# Fitting a helical minibinder to a GNAT-superfamily acetyltransferase

How can a pair of helices recognize a surface that mixes oil and charge? This site, on a predicted GNAT-superfamily acetyltransferase from *Chryseobacterium piscicola*, consists largely of strands and loops. It offers hydrophobic side chains to be covered, alongside polar ones that need water or a partner. All structures and binding effects described here are computed, not measured.

Target sequence: MAITVKASLGKTKYYTEVVAGENSLITDEPIDKGGQNKGFNPFEILATSLASCTAATLRMYIDRKEWDVEKINVEVELENLPLTKLAVFKRNISFEGSILSEEQLKKLNSIADACPIHKILTNEIEIQTKFHSMTLVKQNNNEKNGSFEASIDGQKAGLMTYTWAGEDRFIIDHTEVEEAYNGKGVGKEMLIKAVEFARENGKKIIPLCPFAKATFQKNEDLRDVL

Starting binder, 91 residues: QKFPSYSQLAYMSRRLAAATTILEEAKGKDEATQKEAYDIASALMKFFREDLKEIDESKLSKEEREQVKNLKAKFKELLKNFPKLEKYLNQ

Here is the predicted structure of the unmutated complex.
């Protein structure tokens, strides 16, 4: 079960917008480290993952055992010692609302060690890195005709042409993607730019070419310009 | 580059093909649909006629002159097959 987190950092160091599904947060750095101090830094996010996973795992066990615990507190201190290739997580756990026996606490310690993040941090980790090129789309437009030209790494990758049919409608009559760039979404990116242009200028699109017809059929959210 | 060139003759051919397709697809449809198809096709063919007037055939290759001849013939055939189109072109 894979999860996906997307982090986007522009030129403002180190204000980073982070999204997972419908949820979001900001990561940043302190001002004295060149940041804006607008959110947790990456080390604090890592410590947070252990702290909250520990609390959740303990709550599930405590509730299943029907032990009367009102609140679970988890504090994690993370010290990274790169010269020794060692990272130390110090985890302190306390409970409110009940006095737990020594036997109960011993069991809760073993349950804390069983949390999934604890296991990930204590096992081998593989990080795979891949770079993706961005498709750039440039428009040319005049009174009779226009085009959207796609490029990747400065190389022309695709062409979509259109013809005006009066002042308020244009016909997408040709779509072509270079064979070397097949399967990279080049055609759809050109069509998205055409839809954006139509929306911004109050125009309608007649999708005559087969690619454009098929893409509008697949994507209901683009059909407002038809 | 590897892309087809943007030639005047290529645009003329695309306008003619688009007008033909739009009118053919409207055949047998309701009156409002057919009227819209004729409005669109006439707009395309007004640009086609402008392009045709701008061509200096003395500057064309033999192959290009034959293309112009074929485009003129297809335009006449379009008007023959869709006689209402001429009314819309004259509005």
């Amino acid at each position: 079960m894979a999860i996906t987190v997307k982090a986007s950092l522009g030129k403002t160091k180190y204000y980073t917008e982070v999204v997972a599904g419908e949820n979001s947060l900001i990561t940043d750095e302190p001002i004295d480290k060149g940041g804006q101090n607008k959110g947790f830094n990456p080390f604090e996010i890592l410590a947070t993952s252990l702290a909250s996973c520990t609390a959740a795992t303990l709550r599930m066990y405590i509730d299943r055992k029907e032990w009367d615990v009102e609140k679970i507190n988890v504090e994690v201190e993370l010290e990274n010692l790169p010269l020794t290739k060692l990272a130390v997580f110090k985890r302190n756990i306390s409970f409110e609302g009940s006095i737990l026996s020594e036997e109960q606490l011993k069991k809760l310690n073993s349950i804390a060690d069983a949390c999934p993040i604890h296991k990930i941090l204590t096992n081998e980790i593989e990080i795979q890195t891949k770079f993706h090129s961005m498709t750039l789309v440039k428009q040319n437009n005049n009174e009779k005709n226009g085009s959207f030209e796609a490029s990747i790494d400065g190389q022309k990758a695709g062409l979509m042409t259109y013809t005006w049919a009066g002042e308020d409608r244009f016909i997408i009559d040709h779509t072509e993607v270079e064979e070397a760039y097949n399967g990279k979404g080049v055609g759809k990116e050109m069509l998205i730019k055409a839809v954006e242009f139509a929306r911004e200028n109050g125009k309608k699109i007649i999708p005559l070419c087969p690619f454009a017809k098929a893409t509008f059929q697949k994507n209901e959210d683009l059909r407002d310009v038809l | 580059q590897k892309f087809p060139s943007y030639s005047q003759l290529a645009y003329m051919s695309r306008r003619l093909a688009a007008a033909t397709t739009i009118l053919e697809e409207a055949k047998g449809k309701d009156e409002a649909t057919q009227k819209e198809a004729y409005d669109i096709a006439s707009a395309l063919m007004k640009f086609f006629r402008e392009d045709l007037k701008e061509i200096d055939e003395s500057k064309l290759s033999k192959e290009e002159r034959e293309q112009v001849k074929n485009l003129k013939a297809k335009f006449k055939e379009l008007l023959k097959n869709f006689p209402k189109l001429e009314k819309y072109l004259n509005q």

Binder residues run from 1 to 91, and every higher number belongs to the target. Initially, helix 1 lays Tyr11 against Asn145, Arg14 against Asp173 and His174, and Thr21 against Leu208, while Glu25 pairs with Lys213. Helix 2 places Ile40 against Arg169 and Ile206, and Leu44 against Thr163 and Ile171. Its Glu36 pairs with Arg169, and Glu50, Asp51 and Glu54 with Lys144.

Each variant applies one or more swaps to the incumbent, the best design so far, and is compared with it.

## Arg15Ala

Predicted binding is weaker with Arg15Ala. In helix 1, the arginine hydrogen-bonds to the target's Asn145 and rests against Thr163. Alanine cannot make that bond, and the variant has no reliable placement, suggesting that the starting arrangement leans on the arginine.

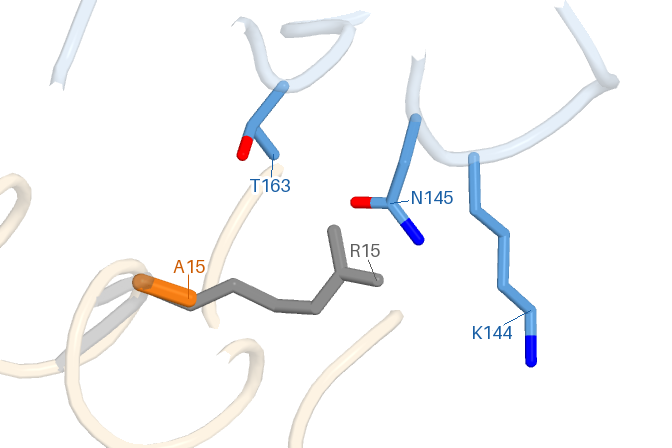
Arg15Ala laid onto the earlier pose near Lys144, Asn145 and Thr163, with the old side chain gray, the new one orange and target residues blue. Dashes in these pictures mark polar contacts in a single prediction; the text follows the consensus of the predictions, so the two can differ.

## Phe3Leu

Phe3Leu leaves predicted binding about the same. Neither side chain in this N-terminal loop touches the target consistently, so the starting design stays.

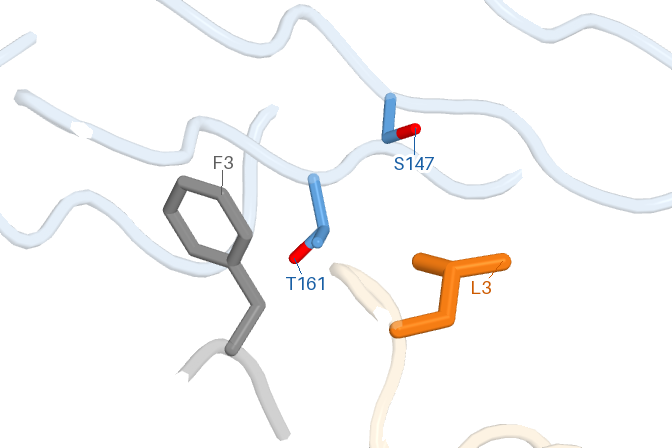
Phe3Leu near target Ser147 and Thr161, with the old binder laid onto the new pose.

## Ala43Gly + Leu44Ala + Phe47Tyr

Ala43Gly + Leu44Ala + Phe47Tyr scores above the starting design and becomes the incumbent. All lie in helix 2. Gly43 only grazes the target's 164–166 segment, and Ala44 meets Ala165 instead of Thr163 and Ile171. Tyr47 keeps the ring's contact with Lys144, leaves Trp164 and gains a hydrogen bond to Glu143.

Glu50 loses its salt bridge, but Ala18, Ile22 and Ile40 now reach the target's Ile171. Trimming helix 2 may let the binder settle around that hydrophobic residue, although no swap can be credited individually.

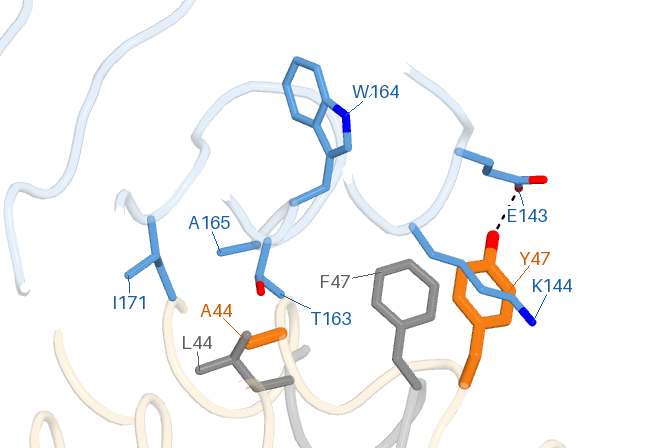
Leu44Ala and Phe47Tyr beside target Glu143, Lys144, Thr163, Ala165 and Ile171.

## Tyr11Ile + Ile22Leu + Asp39Glu

Tyr11Ile + Ile22Leu + Asp39Glu brings a large predicted loss. In the incumbent, Tyr11 meets Asn145, Ile22 covers Ile171 and Asp39 brushes Arg169. Altered branching at position 22 could spoil the hydrophobic fit, but the variant's position is too uncertain to assign blame.

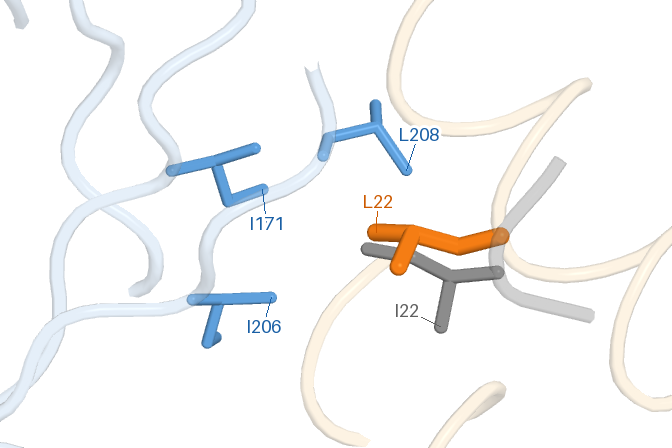
Ile22Leu beside target Ile171, Ile206 and Leu208.

## Pro4Arg + Glu25Tyr + Glu36Ile

Pro4Arg + Glu25Tyr + Glu36Ile scores far below the incumbent, with no dependable docking. Loop residue Pro4 has no lasting target contact, whereas the glutamates pair with Lys213 and Arg169. Removing those charges is a plausible cause, though their separate roles are unresolved here.

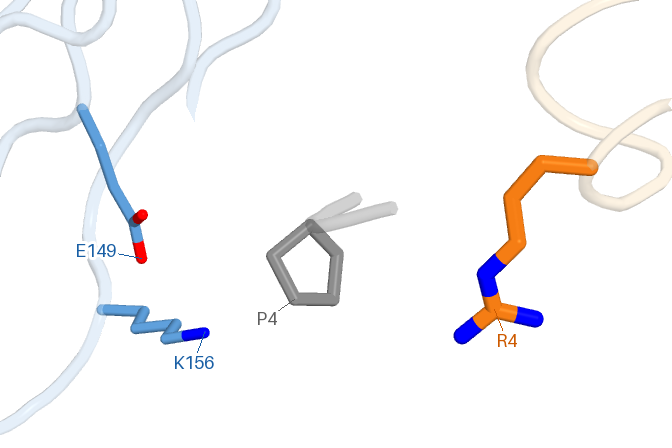
Pro4Arg laid onto the earlier pose near target Glu149 and Lys156.

## Tyr11Gly

Predicted binding hardly changes with Tyr11Gly, which is not retained. Glycine only skims Asn145, and Arg14 leaves His174. However, Tyr6 takes up contact with Asn145, and Arg15 hydrogen-bonds to the backbone of Lys144 and Trp164. Neighbors apparently compensate for the missing ring.

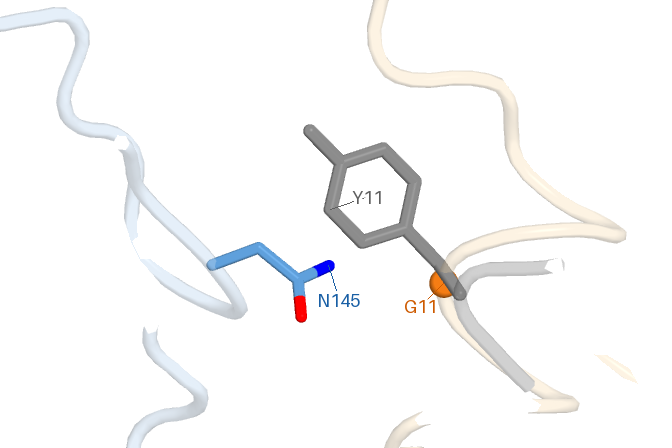
Tyr11Gly beside target Asn145.

## Ile40Lys

Ile40Lys is expected to hurt badly. In helix 2, the isoleucine nestles among Arg169, Ile171 and Ile206. Lysine would put a positive charge between hydrophobic groups and beside an arginine, which probably explains why no convincing complex emerges.

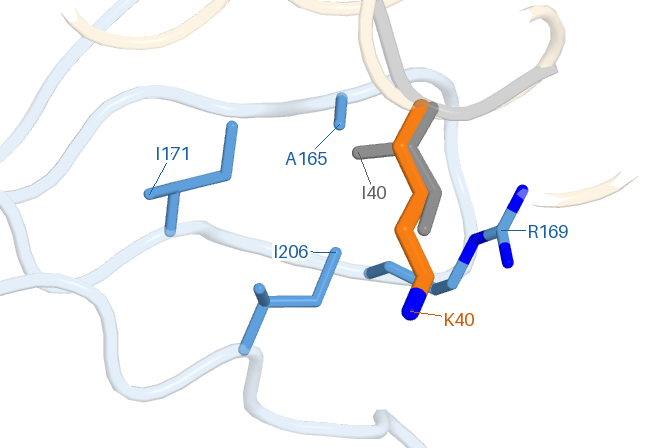
Ile40Lys laid onto the earlier pose among target Ala165, Arg169, Ile171 and Ile206.

## Arg14Tyr + Glu36Lys + Tyr47Met

Predicted binding is much weaker for Arg14Tyr + Glu36Lys + Tyr47Met. The swaps replace the arginine lying against Asp173 and His174, reverse the charge facing Arg169, and remove the ring and hydroxyl beside Glu143 and Lys144. With the binding geometry unsettled, their effects cannot be separated.

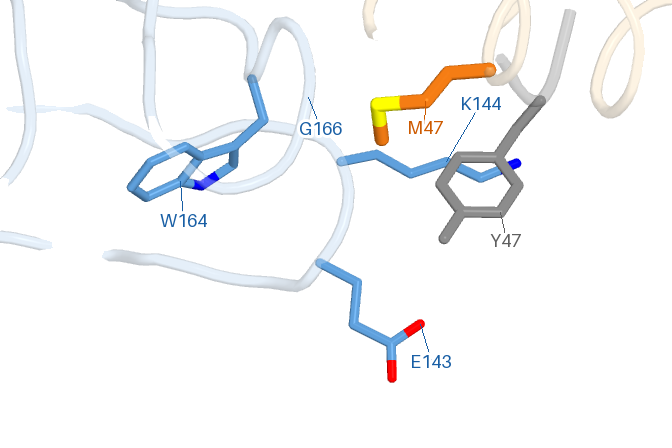
Tyr47Met near target Glu143, Lys144, Trp164 and Gly166.

## Gln1Arg

Gln1Arg is predicted to be roughly neutral and is set aside. The terminal glutamine has no persistent partner. Arginine just grazes the target's Glu176 and Phe3 meets Ala157, but these peripheral contacts seem to add little.

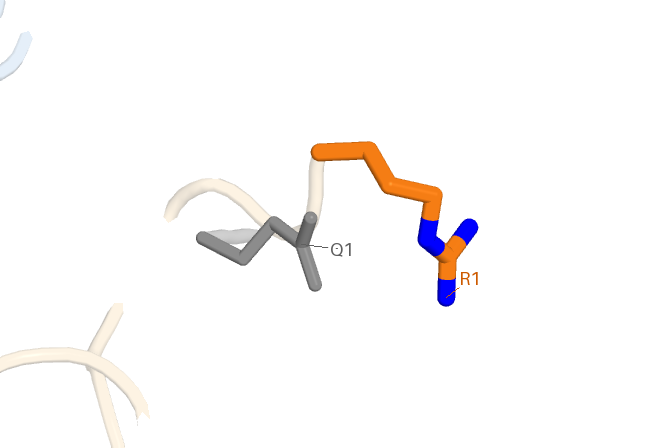
Gln1Arg with the old binder laid onto the new pose, and no target residue close enough to draw.

## Ala44Met

A large predicted loss follows Ala44Met, and the binder's placement becomes uncertain. Ala44 sits against the target's Ala165. The starting design accommodates leucine here, but the rearranged interface may no longer have room for a long side chain.

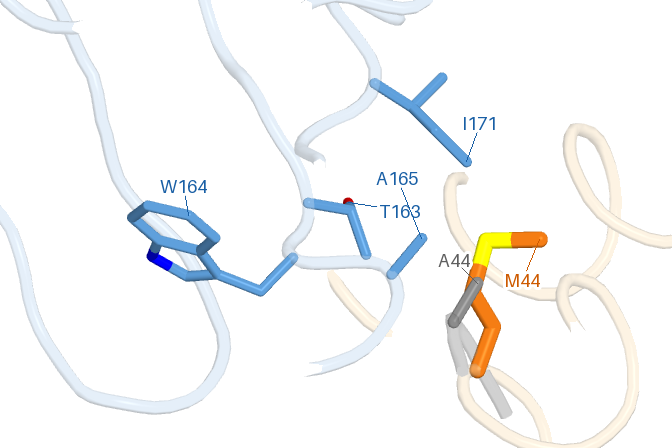
Ala44Met facing target Thr163, Trp164, Ala165 and Ile171.

## Glu36Arg

Glu36Arg scores level with the incumbent and is not kept. A salt bridge to Arg169 gives way to neighboring like charges. Meanwhile, Arg15 hydrogen-bonds to the Lys144 backbone, Tyr47 meets Trp164 and Glu50 pairs with Lys144, perhaps offsetting the repulsion. Losing Glu36 therefore seems insufficient to explain the earlier combined losses.

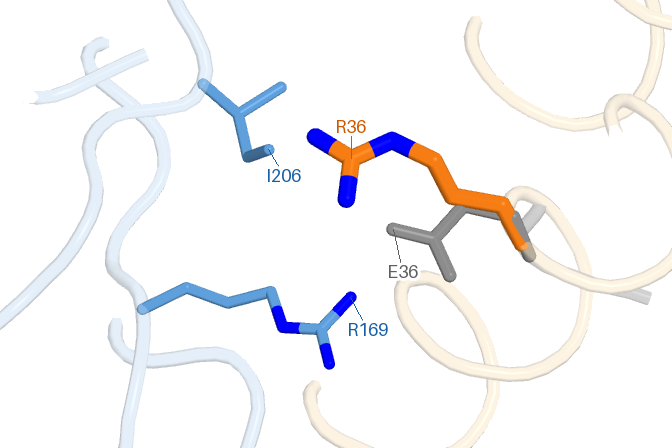
Glu36Arg beside target Arg169 and Ile206.

## Arg15Ala

On the present incumbent, Arg15Ala yields a predicted gain and is carried forward. Here the arginine touches Thr163 but lacks its original hydrogen bond to Asn145. Alanine preserves the Thr163 contact, while Tyr47 reaches Trp164 and Glu50 and Glu54 pair with Lys144.

Removing a positive charge near that lysine may favor these pairings. The same swap is expected to hurt the starting design, so its value evidently depends on its surroundings.

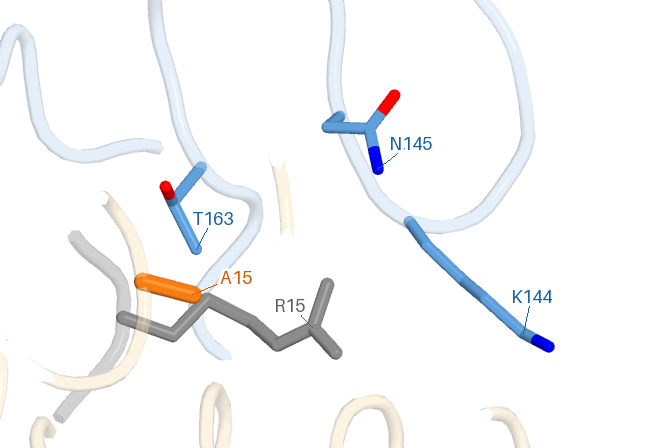
Arg15Ala near target Lys144, Asn145 and Thr163.

## Asn70Ser

Asn70Ser is expected to help, and it joins the incumbent. Neither residue at this helix 3 position has a stable target contact. Ala15 actually parts from Thr163, Tyr47 from Trp164 and Glu50 from Lys144, so the contacts do not explain the gain.

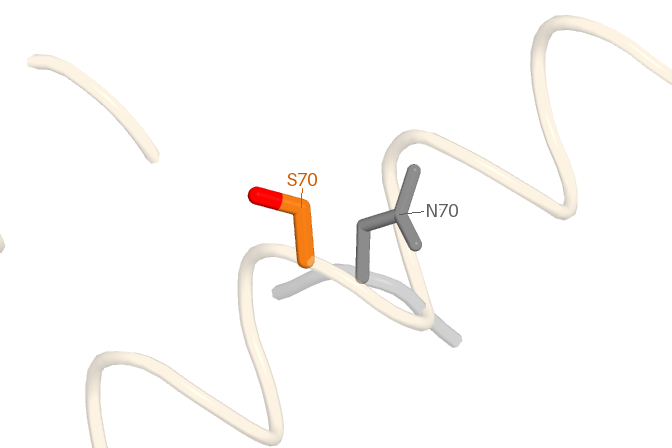
Asn70Ser, with no target residue close enough to draw.

## Tyr11Gly + Thr21Lys + Arg49Val

Tyr11Gly + Thr21Lys + Arg49Val scores below the incumbent. Tyr11 now spans Asn145 and Thr161, while glycine merely brushes Asn145. Lys21 keeps threonine's contact with Leu208, and position 49 stays off the interface. Either helix 1 swap could contribute, since the earlier tolerance of glycine involved Arg15, now absent.

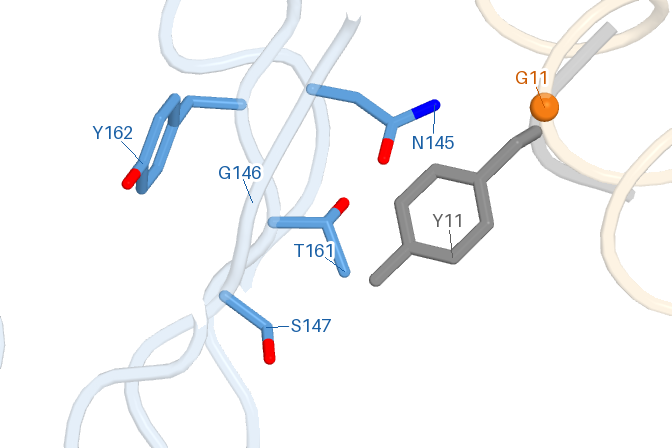
Tyr11Gly near target Asn145, Gly146, Ser147 and Thr161.

## Ala44Glu

Predicted binding is far weaker with Ala44Glu, which finds no well-defined position on the target. Alanine lightly touches Thr163, Trp164, Ala165 and Ile171. Like methionine, glutamate probably crowds this space, and it also brings a charge among uncharged neighbors.

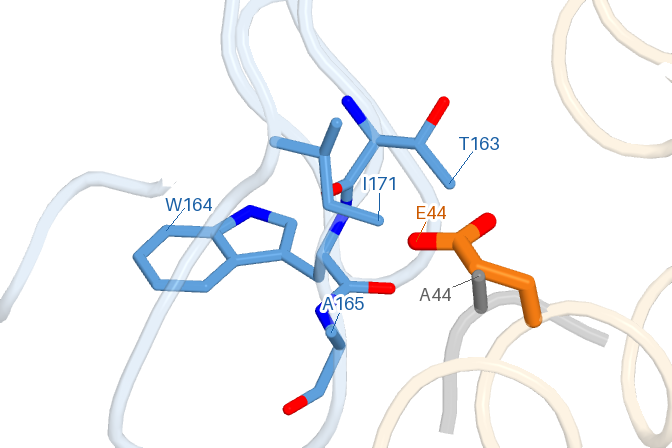
Ala44Glu laid onto the earlier pose facing target Thr163, Trp164, Ala165 and Ile171.

## Ile22Leu + Glu25Gln + Gly43Gln

Ile22Leu + Glu25Gln + Gly43Gln produces a large predicted loss. Leu22 reaches Leu208 as well as Ile171, and Gln43 presses against Ala165 and Gly166, which glycine only skims. Other contacts appear, including an Asp39 salt bridge to Arg169, but neutral Gln25 forfeits the bridge to Lys213. That loss or crowding at position 43 may outweigh the additions.

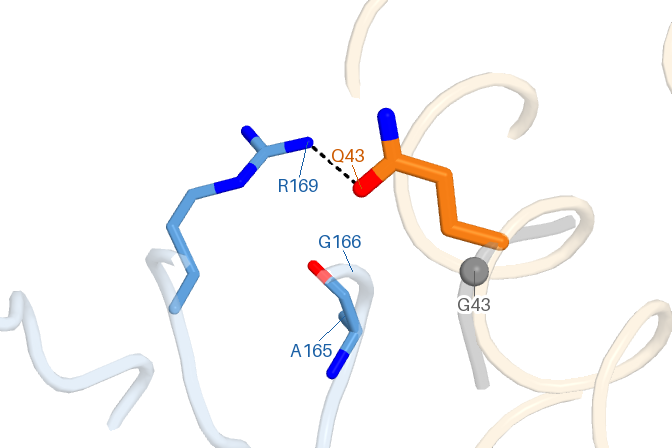
Gly43Gln beside target Ala165, Gly166 and Arg169.

## Thr21Lys

Alone, Thr21Lys scores far below the incumbent. Lysine still touches Leu208, but Glu25, one helical turn away, loses its salt bridge to the target's Lys213. The added positive charge may compete for that glutamate or repel Lys213. Why the earlier combination containing Lys21 fares less badly is unclear.

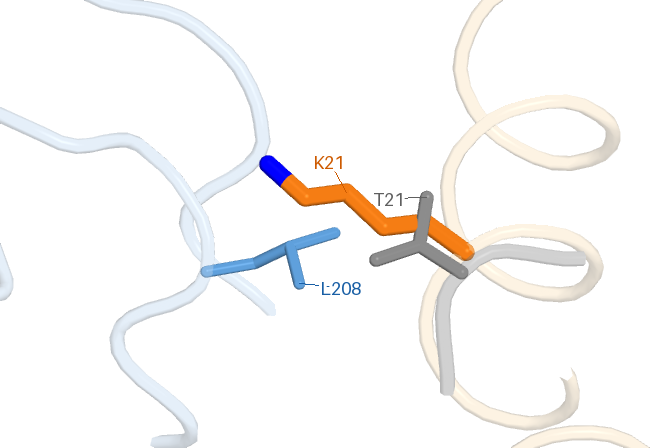
Thr21Lys beside target Leu208.

## The resulting design

The best design carries Arg15Ala + Ala43Gly + Leu44Ala + Phe47Tyr + Asn70Ser. It scores far above the start, and its interface is modelled with confidence.

Final sequence: QKFPSYSQLAYMSRALAAATTILEEAKGKDEATQKEAYDIASGAMKYFREDLKEIDESKLSKEEREQVKSLKAKFKELLKNFPKLEKYLNQ

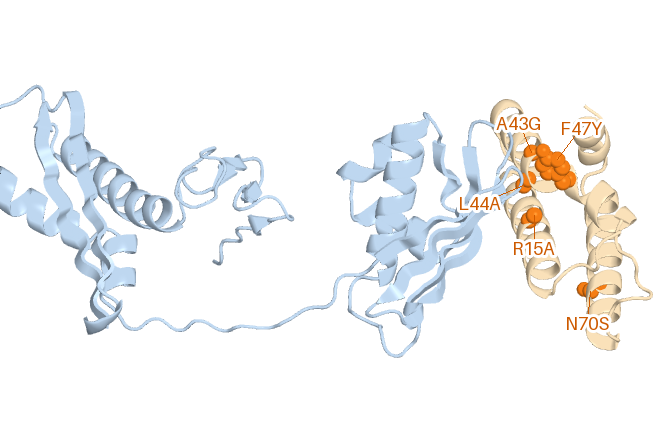
The final complex, with the target pale blue, the binder pale orange and side chains that differ from the start as orange spheres.

## What this target wants

The predictions favor a hydrophobic center, with binder Ala18, Ile22 and Ile40 around target Ile171, and Ile40 also against Ile206 and Arg169. Beside it, they favor small residues: alanine at 44, glycine at 43 (adopted only in combination) and, once helix 2 is trimmed, alanine at 15.

At the edges, the favored design pairs acidic Glu25 with Lys213 and Asp51 with Lys144, and keeps compact, uncharged Thr21 against Leu208. Tyr47 lies along Lys144, and Arg14 against Thr161, Asp173 and His174, though neither is tested alone. Tyr11 and Glu36 also make contact, but each appears replaceable in an earlier incumbent.

The predictions disfavor lysine at 21 or 40 and long side chains at 44 in the rearranged interface. They also caution against disturbing the Glu25 salt bridge, and against assuming that more contacts mean a better fit.